The target was a MurNAc-LAA domain-containing protein from Bacillota.

Target sequence: MRKKTLKYMIVTVGTLLIATRLFQQKAPAYDKCEVILDAGHGGQDSGAVYGGFMEKDFNLEMAHEVRRCLEQKGIKVHMTRYKDEALGENELSDLKRRVQLANHTSCKYFVSLHANASNNHLAHGFEIYTNKKGTALANAVSAALATQKDIRNNGVFDGNRLYVVRNTLMNSILIEVGYLDQTTDKQILNHPDKRKALAKLIAEGIFQEMKNCD

Starting minibinder sequence: MRLEEFLKLAAEFHFYEVRQAPDGGLYIYVRDGDRVYVYLAVGDEVTFVKTITYEEFSKIRELR

Computed backbone of the complex, before any changes:
Amino acid sequence: MRKKTLKYMIVTVGTLLIATRLFQQKAPAYDKCEVILDAGHGGQDSGAVYGGFMEKDFNLEMAHEVRRCLEQKGIKVHMTRYKDEALGENELSDLKRRVQLANHTSCKYFVSLHANASNNHLAHGFEIYTNKKGTALANAVSAALATQKDIRNNGVFDGNRLYVVRNTLMNSILIEVGYLDQTTDKQILNHPDKRKALAKLIAEGIFQEMKNCD
Amino acid sequence: MRLEEFLKLAAEFHFYEVRQAPDGGLYIYVRDGDRVYVYLAVGDEVTFVKTITYEEFSKIRELR
């Protein structure tokens, strides 16, 4: 009786030690950092619309592509919306809900995705807005995006005027990926392969910042 | 004017934005150069509200 019990205990302990060692070897360096993506607008809030191109749909596609790229790197990603929907009954309640979703997580990075538009349809290039905590993230994403020579780098700016940047409690940025109403930028933003390339660069910038925080 | 008919007309300007109004309707901003025409949609009915400058509209767009 006792020898059989001891035999089972030894086998069980050995199996546990092997499983523990294998689990420890697979622990990725990025498990402590999570990203929440915010696809701007949605539902009846179209954002900017130019020539049938709707900002809300572009923002959602970009968010899903950035998510896919980050998940391929083993990064845990959340999104404020996963489909075409509004998150509130009005514009302010929608923005409050996005902030609430972000601040209720342990995510270290908040990335809002938008497309821009201008008065005369001549402004072009990407812009990044950041809170105080998000400056290093903004710079990493800006540097990655700047390798795409087809789109102008307009720089990194203070984002305190933007509701979701001001009110989120982590490293927070908002990316204006390009001007959906400008000739050259529109061709890039409308091109499926170029959208995927931009999303990959955004994900690479986020990944580089996460590596620096280790 | 009905909302569907209105949006069909607004698309001829090639630029508009739709935002959720505080009271549950929709603000529709239709650009024409430096002028922005503001409409309110409640249910299926669209009414003209006012004309604003693009500069004024750009401050409204900062609510993000």

Every complex here was modeled rather than measured, and every outcome is a prediction drawn from those models.

## Design 1: position 20

We begin with p.Gln20Leu, in the binder's first strand, which ranked about level with the starting design. The glutamine had hydrogen-bonded to target Gln44 and rested against Asn90. Leucine gave up that bond and lay against target Asp45, Asn90, Glu91 and Asp94. Elsewhere, binder Val18 gained a backbone hydrogen bond to target Gly47, while binder Arg19 and Leu63 lost some packing. Gains and losses may have canceled, and the start remained the incumbent.

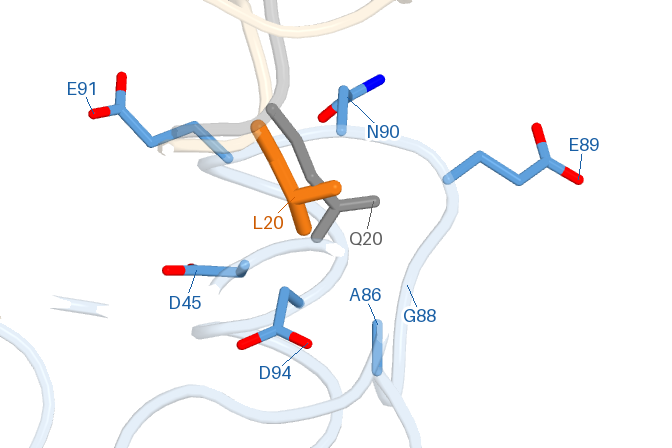
The p.Gln20Leu mutation, with the old side chain in gray, the new one in orange, and target residues including Asp45, Asn90, Glu91 and Asp94 in blue. Here and below, any dashes link polar atoms that lie close in one sampled model; the text counts only contacts that most of the models share.

## Design 2: position 15

On the same strand, p.Phe15Trp scored far below the incumbent. Phenylalanine had nestled among target Ala48, Tyr50, Ala117 and His121. With tryptophan, the binder could not be placed reliably, so we can only infer that the larger ring was too much for that space.

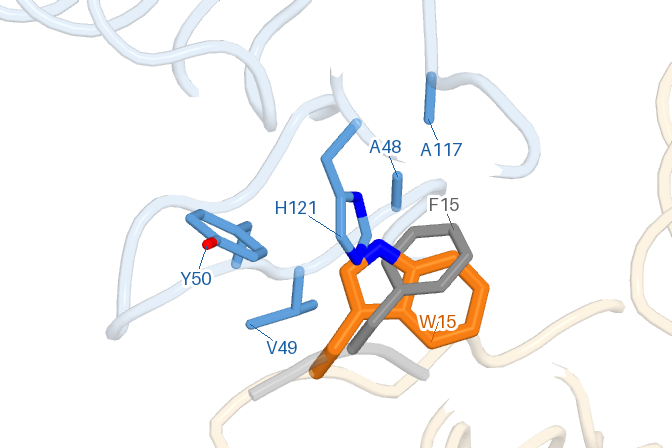
The p.Phe15Trp mutation beside target Ala48, Tyr50, Ala117 and His121.

## Design 3: position 16

One residue along, p.Tyr16Ile ranked far worse. The tyrosine had touched target Val49 and paired with it through a backbone hydrogen bond, whereas the variant had no dependable pose. Isoleucine can make the same backbone bond, which suggests that the shape of the side chain mattered too.

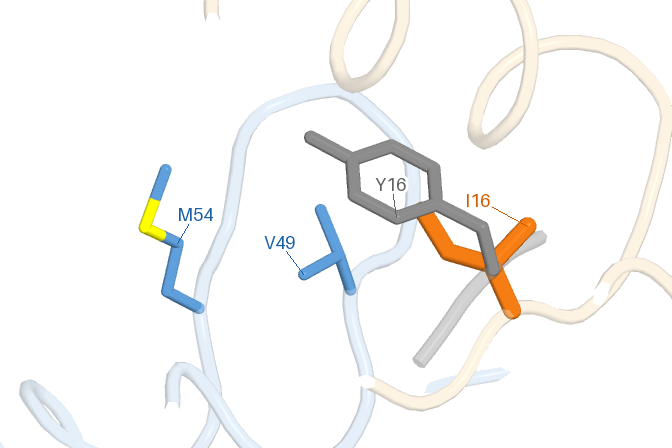
The p.Tyr16Ile mutation with target Val49 and Met54.

## Design 4: position 24

In the binder's second strand, p.Gly24Met scored below the incumbent. Glycine had only grazed target Glu89, so lost contacts hardly explain why the modeled complex became uncertain. Perhaps the binder needed glycine's flexibility or small size there.

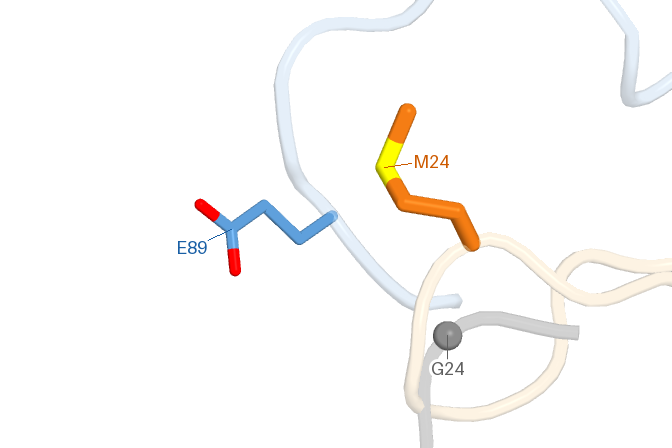
The p.Gly24Met mutation near target Glu89.

## Design 5: position 20

Back on the first strand, p.Gln20Glu ranked far worse than the incumbent. Glutamine's contacts with target Gln44 and Asn90 gave way to an unreliable placement. Notice that glutamate has nearly the same shape but adds a negative charge, plausibly unwelcome near target Asp45, Glu89, Glu91 and Asp94.

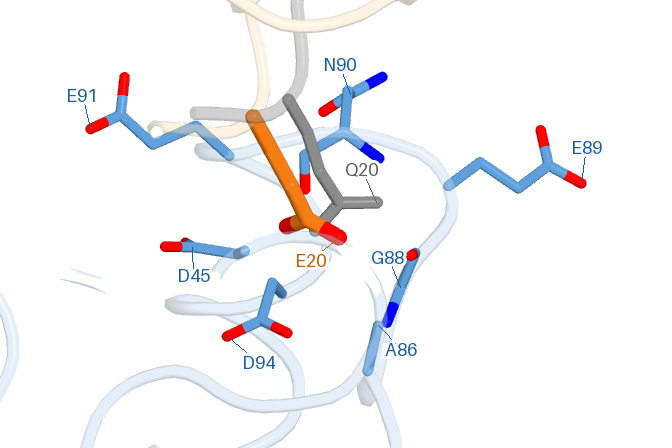
The p.Gln20Glu mutation among target Asp45, Glu89, Asn90, Glu91 and Asp94.

## Design 6: position 63

The mutation p.Leu63Tyr, in the binder's C-terminal tail, ranked worse. Leucine had leaned on target Glu91, Leu95 and Tyr163, and no trustworthy arrangement emerged with tyrosine. Its extra length or polar hydroxyl may have suited this partly hydrophobic patch poorly.

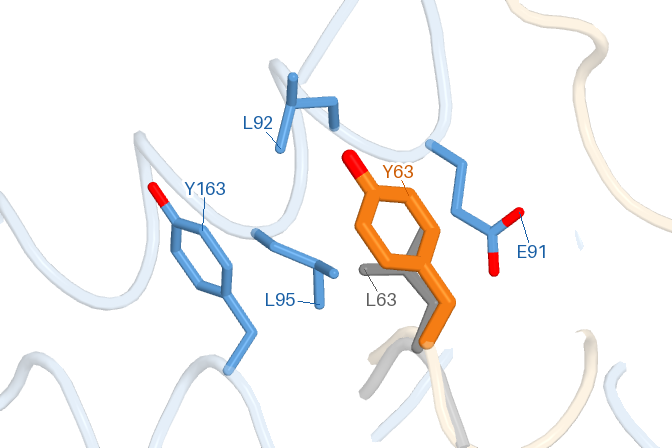
The p.Leu63Tyr variant laid onto the earlier design's pose, with target Glu91, Leu92, Leu95 and Tyr163.

## Design 7: positions 17 and 34

Together, p.Glu17Pro and p.Asp34Ser scored far below the incumbent. In the binder's first strand, Glu17 had lain against target Gly47 and Ala48, while binder Asp34, in a loop, had hydrogen-bonded to target Asn119. The double mutant had no convincing pose. Proline lacks a backbone amide hydrogen and often disrupts strands, but neither mutation was tested alone, so we cannot assign the blame.

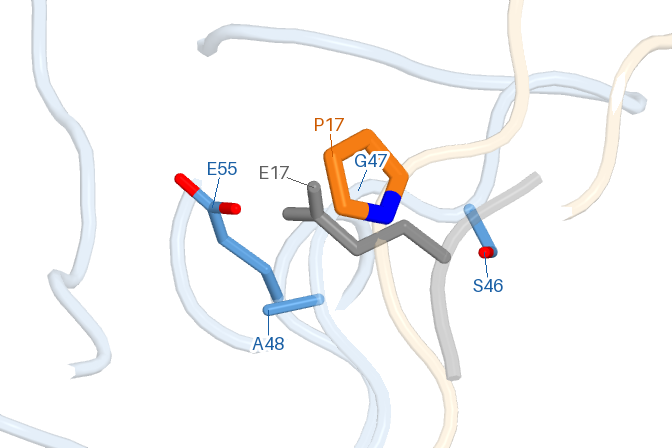
The p.Glu17Pro mutation, with the variant overlaid on the earlier design's pose, near target Ser46, Gly47, Ala48 and Glu55.

## Design 8: position 54

In the binder's second helix, p.Tyr54Trp ranked better than the incumbent. Tyrosine had hydrogen-bonded to the backbone of target Ala117 and Asn119 and touched Ser118 and Asn119. Tryptophan lost those bonds but spread across Ala117, Ser118 and Asn119. Hydrogen bonds also appeared from binder Arg31 to target His121 and from binder Arg64 to target His114. A broad ring apparently served this target loop better than a hydroxyl did, and this design became the incumbent.

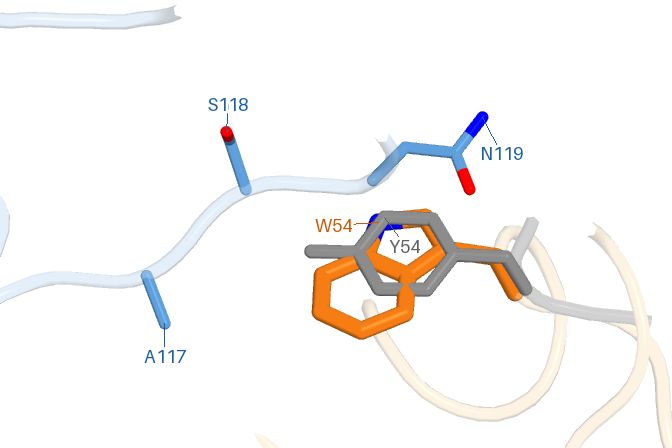
The p.Tyr54Trp mutation beside target Ala117, Ser118 and Asn119.

## Design 9: position 20

With binder Trp54 in place, p.Gln20Leu came up again and scored above the incumbent. In this background, glutamine had touched target Asn90 and Glu91 without its earlier hydrogen bond to Gln44. Leucine settled against target Gln44, Asp45 and Asn90. Binder Arg19 also reached target His41, although binder Phe15 lost touch with target His121, and binder Leu63 with target Tyr163.

Why would a previously neutral mutation help? Possibly because glutamine now had no hydrogen bond to sacrifice. Leu20 was carried forward with Trp54.

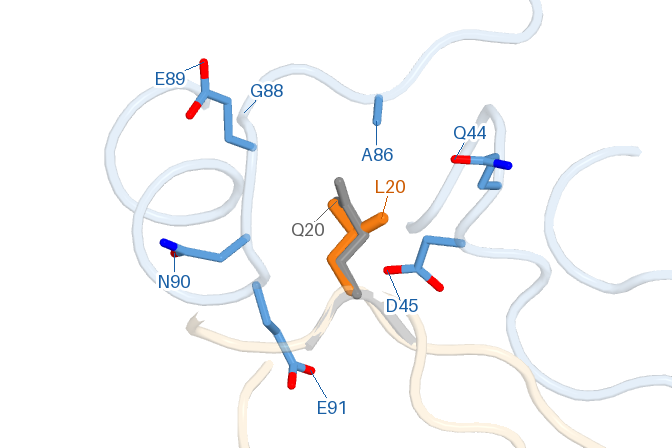
The p.Gln20Leu mutation with target Gln44, Asp45, Asn90 and Glu91.

## Design 10: position 17

A charge reversal, p.Glu17Arg, ranked far worse than the new incumbent. The glutamate had rested on target Gly47 and Ala48, close to the like charge of target Glu55, so you might have expected a positive residue to help. Instead, the binder's placement became uncertain. Arginine may have fitted poorly so close to the target's backbone.

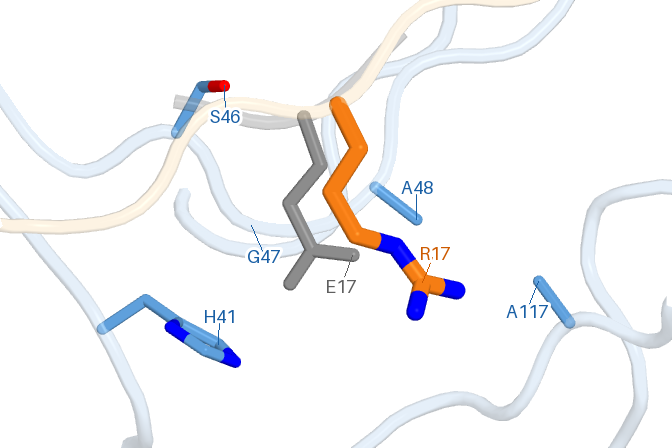
The p.Glu17Arg mutation near target His41, Ser46, Gly47, Ala48 and Ala117.

## Design 11: position 17

With p.Glu17Leu, the design scored far below the incumbent. Leucine would remove any repulsion from target Glu55 and could in principle cover Gly47 and Ala48, yet no reliable complex resulted. Arginine's length and positive charge therefore seemed an incomplete explanation, and losing glutamate itself may have been the cost.

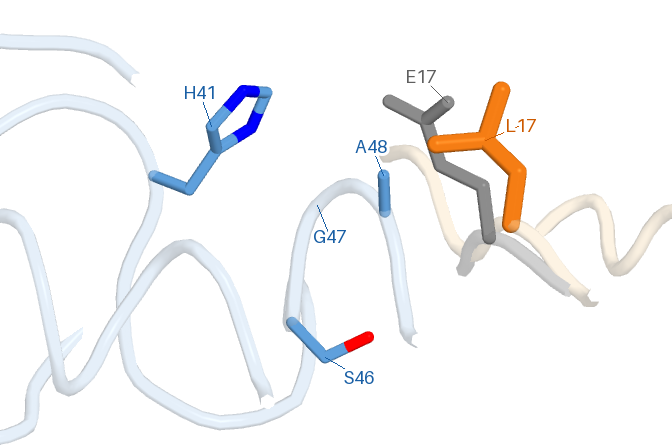
The p.Glu17Leu mutation beside target His41, Ser46, Gly47 and Ala48.

## Design 12: position 20

Next came p.Leu20Glu, which ranked far worse. Leucine had fitted against target Gln44, Asp45 and Asn90, while glutamate left the pose unresolved. Glutamate had now fared badly here in both backgrounds, consistent with an acidic target patch that accepted neutral side chains and repelled a negative one.

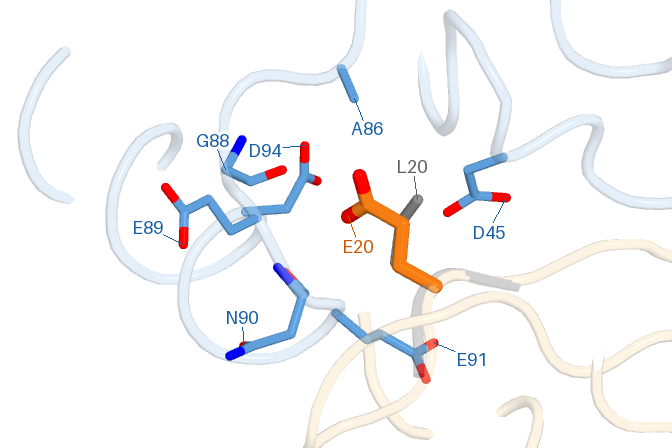
The p.Leu20Glu variant superimposed on the earlier design's pose, with target Asp45, Glu89, Asn90, Glu91 and Asp94.

## Design 13: position 63

In the tail, p.Leu63Phe scored about the same as the incumbent and was not kept. Phenylalanine preserved leucine's contacts with target Glu91 and Leu95 and added Tyr163. Binder Leu20 and Arg64 gained contacts with target Asp94 and His41, respectively, but binder Val18 and Arg19 lost packing. Since a ring was tolerated, tyrosine's earlier trouble may have come from its hydroxyl, although the backgrounds differed.

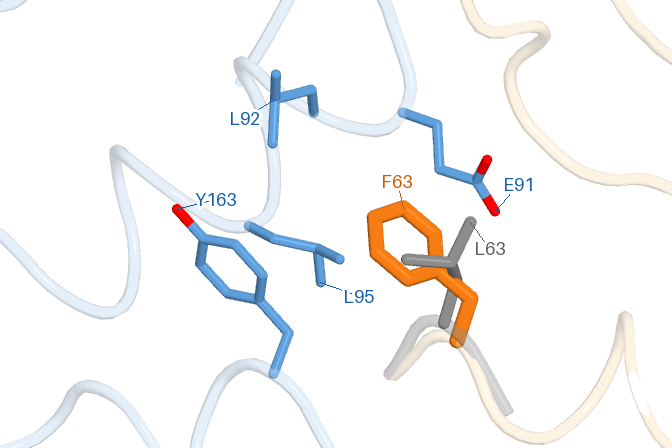
The p.Leu63Phe mutation among target Glu91, Leu92, Leu95 and Tyr163.

## Design 14: position 17

The mutation p.Glu17Thr ranked far worse than the incumbent. Threonine usually sits comfortably in strands, yet glutamate's fit against target Gly47 and Ala48 was replaced by no credible pose. Charged, hydrophobic and small polar replacements had all scored poorly. That pointed to something specific about glutamate, which its contacts did not explain.

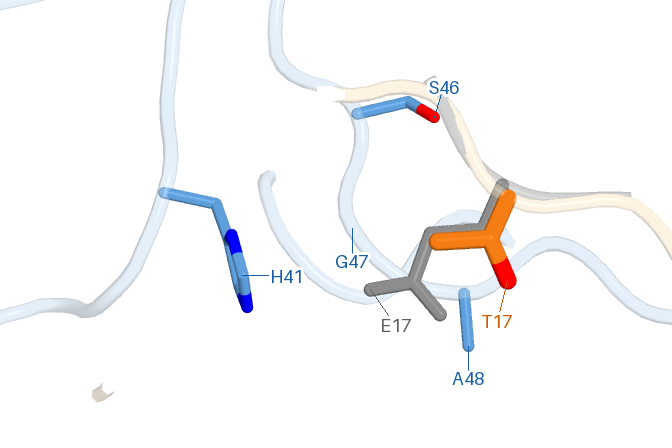
The p.Glu17Thr mutation with target His41, Ser46, Gly47 and Ala48.

## Design 15: positions 15 and 31

The pair p.Phe15Gln and p.Arg31Val, in the binder's first and second strands, scored far above the incumbent and replaced it. At position 15, glutamine kept the contact with target Tyr50, gave up Ala48 and Ala117, and hydrogen-bonded to the backbone of Ser118. At position 31, arginine had bonded to the backbone of target Ser118 and Asn119 and lain against Asn119 and His121, whereas valine merely brushed Asn119. Nearby, the backbone of binder Gly33 gained a hydrogen bond to target Asn119. Packing was lost between binder His14 and target Tyr50, and between binder Arg19 and target His41.

One reading is that glutamine took over arginine's bond to the target loop while valine steadied the strand. The mutations came together, however, so neither can take the credit alone.

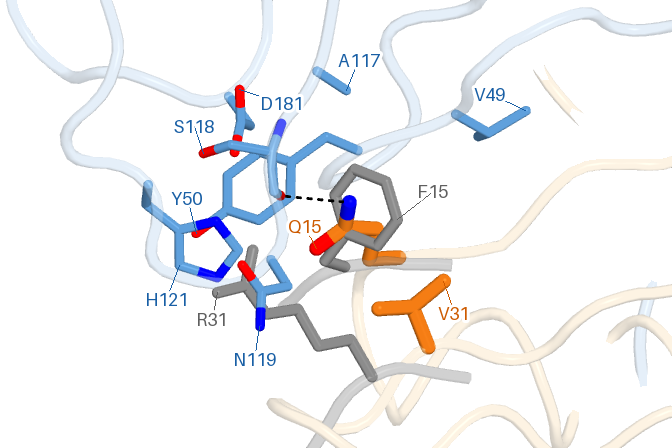
The p.Phe15Gln and p.Arg31Val mutations near target Tyr50, Ala117, Ser118, Asn119 and His121.

## What the predictions favored

The best design overall carried p.Phe15Gln, p.Gln20Leu, p.Arg31Val and p.Tyr54Trp. It ranked far better than the start, and its interface was predicted with confidence.

Final minibinder sequence: MRLEEFLKLAAEFHQYEVRLAPDGGLYIYVVDGDRVYVYLAVGDEVTFVKTITWEEFSKIRELR

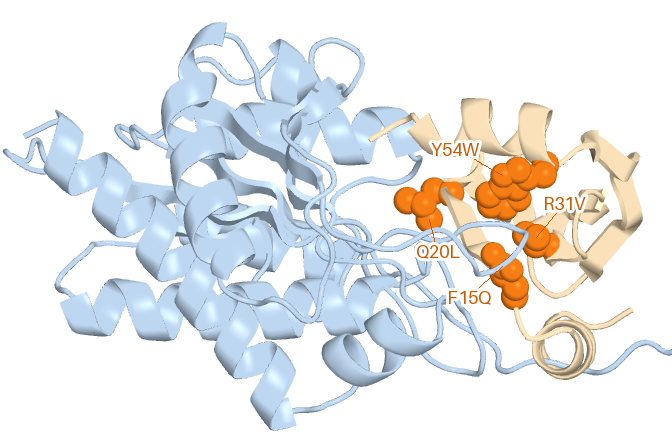
The whole final complex, with the target in pale blue, the binder in pale orange, and the side chains that differ from the start as orange spheres.

So what did this target want from a binder? The predictions favored a first strand running along target residues 46 to 51, with binder His14, Tyr16 and Val18 making backbone hydrogen bonds to target Gly51, Val49 and Ser46. Beside them, binder Arg19 formed a salt bridge with target Glu91. At the C-terminus, binder Arg64 bonded to the backbone of target Tyr163 and Val164 and paired with Glu176, though neither arginine was varied.

Among the binder positions tested, the models preferred tyrosine at 16, glutamate at 17, and a broad aromatic ring at 54 against target residues 117 to 119. Position 20 called for a neutral side chain, with leucine ahead once Trp54 was present. Polar glutamine at 15 and compact valine at 31 were favored as a pair, and either leucine or phenylalanine served at 63.

The predictions argued against a negative charge at binder position 20, any of the tested replacements for Glu17, tryptophan at 15 and isoleucine at 16, and, less strongly, against methionine at 24 and tyrosine at 63.